A cysteine on a loop near the target's N terminus is the most distinctive residue of this site, where it leads into a largely hydrophobic strand. The target is cobalt-precorrin 5A hydrolase from Nitrososphaerota, possibly a single domain of it, and the binder is an 86-residue minibinder. All structures and binding outcomes here come from computation, not measurement.

Target sequence: MSKSDCKGFLIISDKTIPYPQILERSVIYRPKTLVVGVGLHWDTSKDTIKEGLEFCLSKYSLSPKSVARFSSIKKEAQVAGLREIAEEMQVSVDYYEKQDLAGIAIPNPSDVVKNFEGTPSVSEASAIKSSGGTLVVEKQKFPPNLTIAIARISK

Starting binder: MKLSELIELLKKESGDELEISTYKVGGYFLAIIKIGKPVKHEEISIEILKEAFSKGANVVIKDVPVYLSEDFVKRVLEAFKEVFNQ

Backbone model:
Amino acid sequence: MSKSDCKGFLIISDKTIPYPQILERSVIYRPKTLVVGVGLHWDTSKDTIKEGLEFCLSKYSLSPKSVARFSSIKKEAQVAGLREIAEEMQVSVDYYEKQDLAGIAIPNPSDVVKNFEGTPSVSEASAIKSSGGTLVVEKQKFPPNLTIAIARISK
Amino acid sequence: MKLSELIELLKKESGDELEISTYKVGGYFLAIIKIGKPVKHEEISIEILKEAFSKGANVVIKDVPVYLSEDFVKRVLEAFKEVFNQ
């Protein structure tokens, strides 16, 4: 083997298609780096969450295999759709009380109005709280009953 | 491809800085390339490393902003040695 010849690659990435120019000669490992924060209604279905998540992951070229967990605000009853998608993906859900989310810095300026009214952005705040990190997907809206944000874990 | 060509490619495609380390293990070349600023890292299993090296990988590209544990490089070198230096 000549000095400095790169013959094959192990790529450690949470991206769907990292570096396509070398992909044919690559093995990809996808660590669990992503927290999916969701803002939901009680009746938001599994299919609604799944479609929204697939859209966000595709749009930002992130691999679903790198989803570590979901996060959201704690509700009186578990939202069946969220429980169902988490079970399908074999991941957990981090639930937070409203006060746990109130102090989280939110980079989206439109969330300032919601915070002023006492209703913080659940998707962004819970993703940041659960990940200990920063957003890689700022709040995406899927009317009438779903918001999604994604943060990359730092802890 | 040459390491210099790979470096050019990764800089262009990632738009980020690279931290590059090279090693010679029993006459075999290994490069470890870290892209972006480190944050905490989840441990990669030695079995995944050995599988990649058995398939001919001699470059490890860390393309996530998670911090490498102090044992990451040690685990990579150990796995590489077990595949190529036995």

In the starting model, binder residues N58, V59, I61 and D63 run alongside target G8 to I12 and pair with that strand through backbone hydrogen bonds. The binder's first helix lies against the cysteine, C6, and against target F9, Y19 and Q21. Its second helix covers target L10, V27 and Y29. Each trial makes one or more substitutions in the baseline, meaning the best binder so far, and is compared with it.

## Trial 1: E42F

E42F gives a large predicted loss. Binder E42 sits in a loop and only grazes target P31 and K32, yet with phenylalanine there the binder cannot be placed reliably. A negative charge may suit the neighbourhood of K32 better than an aromatic ring, but such light contact does not explain the size of the loss. The baseline keeps E42.

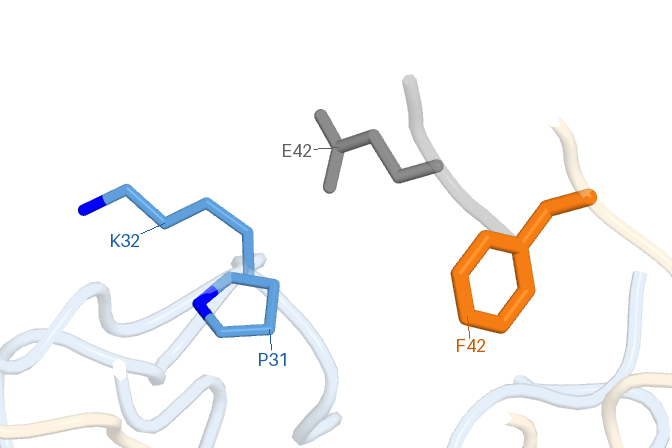
E42F overlaid on the earlier pose, with the old side chain in gray, the new one in orange, and target P31 and K32 in blue. The close-ups each come from a single predicted structure, whose polar contacts are dashed; the text goes by what most predictions agree on, which may be fewer bonds.

## Trial 2: N58W

With N58W, the design comes out far behind in the prediction. From the loop just before the binder's third strand, the asparagine hydrogen-bonds to the backbone of target D5, K7 and G8, while its own backbone pairs with G8. The variant has no dependable pose. Tryptophan probably cannot reproduce the bonds of a compact amide that both donates and accepts, and it may be too bulky as well. N58 stays.

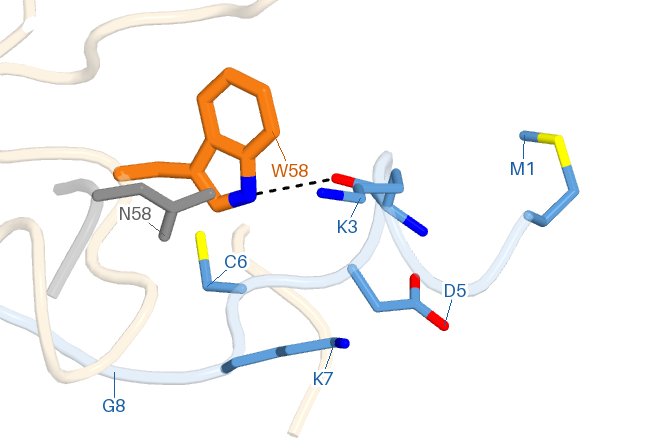
N58W with target D5, C6, K7 and G8.

## Trial 3: F29L and I61M

Together, F29L and I61M bring a large predicted loss. Binder F29, on the second strand, rests against target S4. Binder I61, on the third, contacts target I11 and forms backbone bonds with L10 and I12. After the substitutions, the binder's position is uncertain. Trading a beta-branched residue for flexible methionine could loosen the paired strand, but the two effects cannot be separated. Neither substitution is kept.

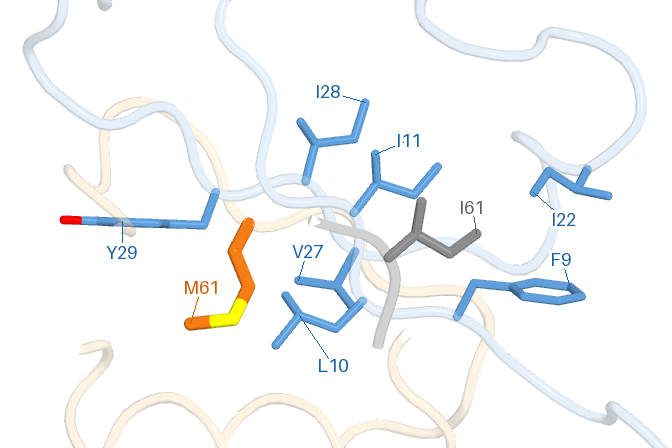
I61M overlaid on the earlier pose, near target F9, L10, I11 and I22.

## Trial 4: A52E

A52E leaves the prediction about level. On the binder's second helix, glutamate touches target L10 and V27 just as alanine does, presumably through the nonpolar stem of its side chain. Elsewhere, binder M1 replaces A57 against target F9, binder D63 leans on target K15, and binder V64 leaves target P31. The position appears to have room for a longer residue without profiting from it, and the baseline retains alanine.

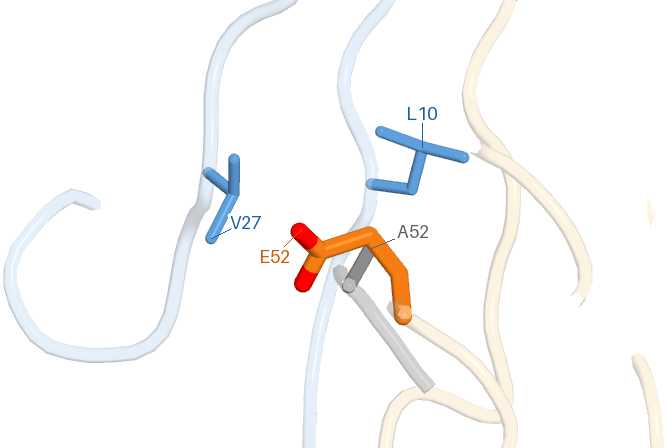
A52E beside target L10 and V27.

## Trial 5: L3Y and I61T

The combination of L3Y and I61T falls far behind in the prediction. L3, in the binder's first helix, normally sits against target C6, and binder I61 against target I11. No trustworthy complex emerges for the variant. Tyrosine may crowd the cysteine, while threonine keeps the branching of isoleucine but offers less hydrophobic surface. Either or both could be responsible, and both are dropped.

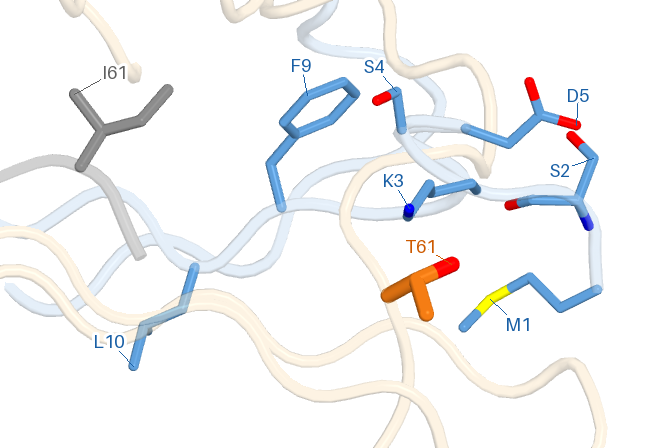
I61T overlaid on the earlier pose, with target M1 to D5, F9 and L10.

## Trial 6: E43F

The prediction is essentially unchanged by E43F. This binder loop residue brushes target Y29 as a glutamate and has no lasting target contact as a phenylalanine, so the ring seems to find nothing to cover. Binder M1 picks up target F9, and binder K24 comes close to the similarly charged target K3. The baseline stands.

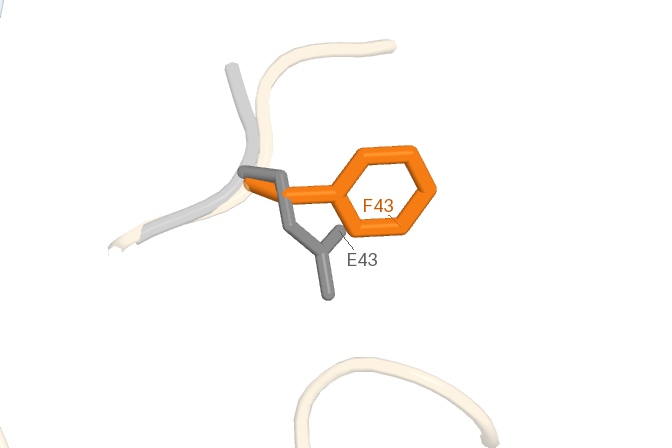
E43F, with no target residue near enough to be drawn.

## Trial 7: L10Y and I61F

A large predicted loss follows from L10Y with I61F. In the baseline, binder L10 on the first helix touches target Y19, and binder I61 lies at the centre of the strand pairing. The variant cannot be positioned with confidence, perhaps because the rings overfill space suited to aliphatic side chains. Both are discarded. Methionine, threonine and phenylalanine at binder position 61 all accompany large losses, which suggests a need for isoleucine, although none is tested alone.

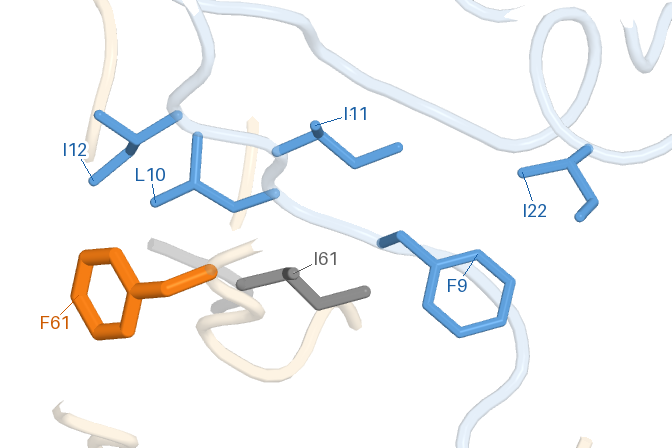
I61F among target F9, L10, I11, I12 and I22.

## Trial 8: P65S

P65S comes out ahead in the prediction. The proline, in the loop after the binder's third strand, rests on target R152, whereas serine makes no persistent contact with the target. New contacts appear elsewhere, between binder H41 and target P31 and between binder K62 and target I12. The benefit is plausibly indirect: removing proline's backbone constraint may let nearby segments settle against the target. S65 joins the baseline.

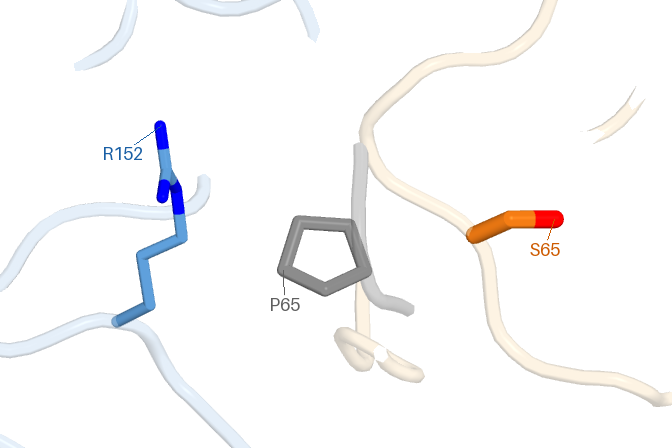
P65S next to target R152.

## Trial 9: V39G and K81N

Pairing V39G with K81N produces a large predicted loss. In the new baseline, binder loop residue V39 lies against target T33 and R152, while K81 on the binder's third helix has no regular partner on the target. The variant lacks a reliable pose. Glycine removes a contacting side chain and makes the loop more mobile, so it is the likelier cause, but asparagine could also weaken the helix. Neither goes forward.

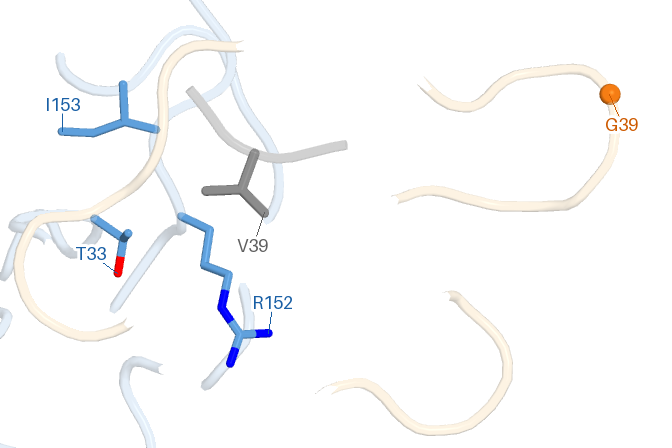
V39G overlaid on the earlier pose, with target T33, R152 and I153.

## Trial 10: I35Y

I35Y puts the design far behind in the prediction. Isoleucine on the binder's second strand contacts target Y19, and with tyrosine in its place the arrangement of the complex becomes uncertain. A larger ring with a polar tip probably fits poorly in this hydrophobic part of the interface. I35 remains.

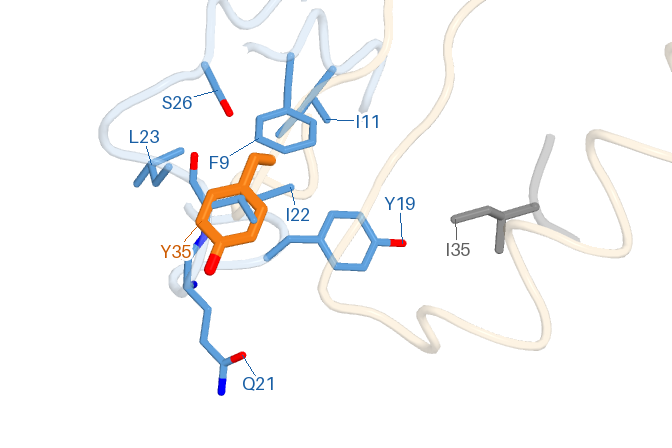
I35Y overlaid on the earlier pose, near target F9, I11, Y19 and I22.

## Trial 11: K55R

K55R makes no appreciable difference to the prediction. Lysine and arginine on the binder's second helix both just skim target V27. The substitution preserves the positive charge and adds no contact, which is consistent with a peripheral position. The baseline keeps lysine.

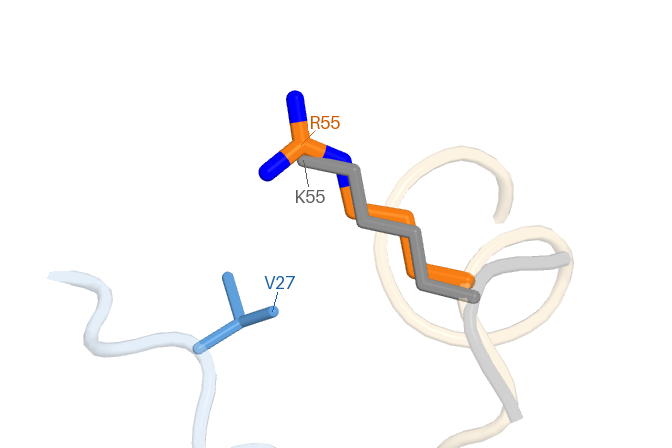
K55R beside target V27.

## Trial 12: L6Q

The result of L6Q is a large predicted loss. From the binder's first helix, leucine nestles among target C6, F9 and I22. The glutamine variant yields no convincing placement, most likely because an amide buried among nonpolar side chains gives up water without finding new hydrogen-bond partners. L6 is retained.

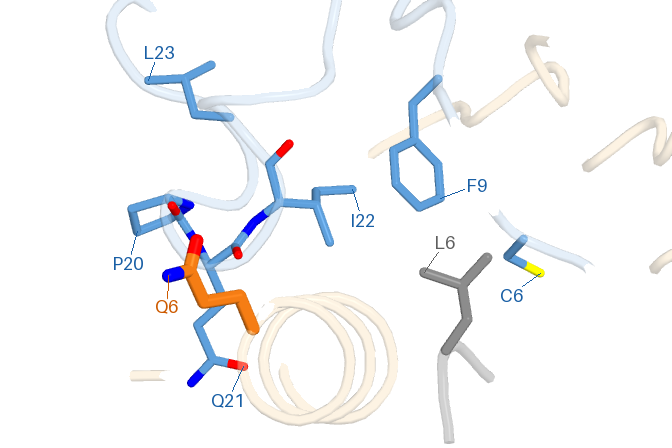
L6Q overlaid on the earlier pose, with target C6, F9, Q21 and I22.

## Trial 13: E13F

E13F gives a predicted gain. Glutamate on the binder's first helix touches only target Y19, but phenylalanine lies along the target loop from K15 through T16, I17 and P18 to Y19. The contacts around Y19 rearrange: it parts from binder L10 and I35 and loses its hydrogen bond to binder D63, while gaining packing and a backbone hydrogen bond with binder L9. D63 also approaches target D14, another negative charge. The ring's broad coverage of the loop appears to outweigh these costs, and F13 enters the baseline.

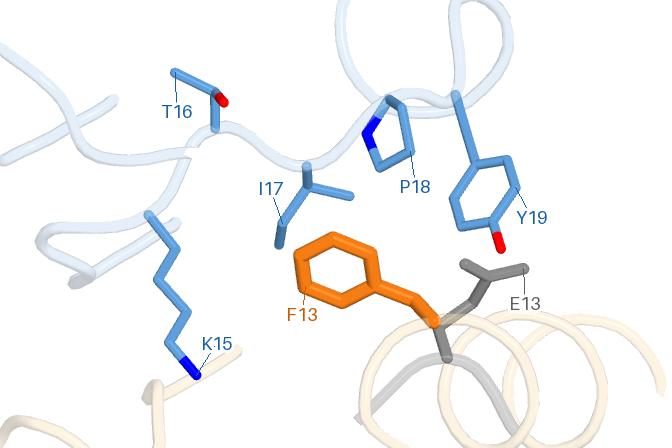
E13F with target K15, T16, I17, P18 and Y19.

## Trial 14: K2M and K24D

With K2M and K24D, the design comes out ahead in the prediction. In the binder's N-terminal loop, position 2 exchanges a salt bridge to target D5 for packing against target S2. On the binder's first strand, K24 sits near the positive target K3, whereas aspartate has no sustained target contact. Binder M1 gains a backbone hydrogen bond to target D5, and binder L10 and V39 meet target I17 and T33, respectively. Relief of charge repulsion and the new packing may both help, but neither substitution can be credited alone. Both are carried forward.

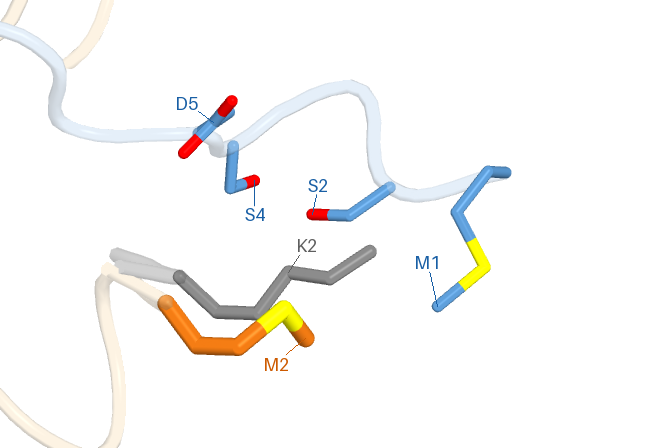
K2M near target M1, S2, S4 and D5.

## Trial 15: F29E

F29E ends up far behind in the prediction. The ring on the binder's second strand now supports target K3, S4 and D5, and glutamate holds none of them. The binder shifts, losing the backbone bond from its L3 to target S4, along with the contacts of its L10 and V39 with target I17 and T33. The target's N-terminal segment seems to need a broad surface to lie on, and its D5 may also repel the new acid. F29 stays.

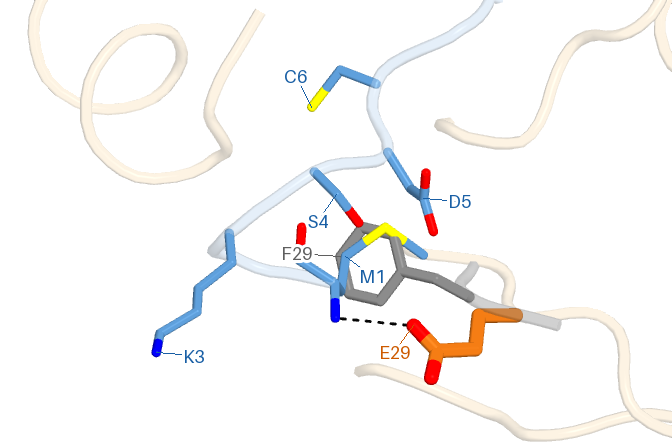
F29E with target K3, S4, D5 and C6.

## The resulting design

The best design overall carries K2M, E13F, K24D and P65S. It comes out far ahead of the start in the prediction, and its interface is modelled with confidence.

Final binder: MMLSELIELLKKFSGDELEISTYDVGGYFLAIIKIGKPVKHEEISIEILKEAFSKGANVVIKDVSVYLSEDFVKRVLEAFKEVFNQ

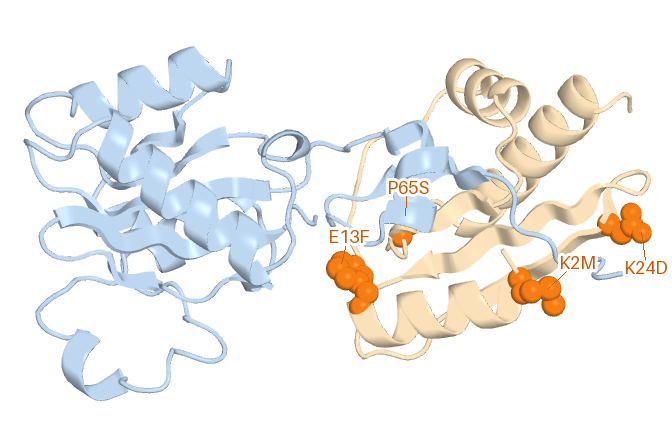
The whole final complex, with the target in pale blue, the binder in pale orange, and the side chains changed by K2M, E13F, K24D and P65S as orange spheres.

## What this target wants

The predictions favor a binder strand paired with target G8 to I12, preceded by an asparagine at binder position 58 that bonds to the target backbone. Around it they favor aliphatic side chains, particularly binder L6 against target C6, F9 and I22, and binder I35. Keeping binder L3, L10, V39 and I61 also looks prudent, though that evidence comes only from paired substitutions.

Phenylalanine is favored where it can lie along a target loop: at binder position 13 for target K15 to Y19, and at 29 for target K3 to D5. Serine is preferred to proline at binder position 65, and M2 with D24 is preferred to the two lysines. Binder positions 43, 52 and 55 tolerate the substitutions tried, without predicted benefit.

The predictions argue against putting glutamine at binder position 6 or glutamate at 29, where nonpolar side chains support the target. They also argue against adding rings indiscriminately, as the aromatic substitutions at 35, 42 and 58 each bring a large predicted loss.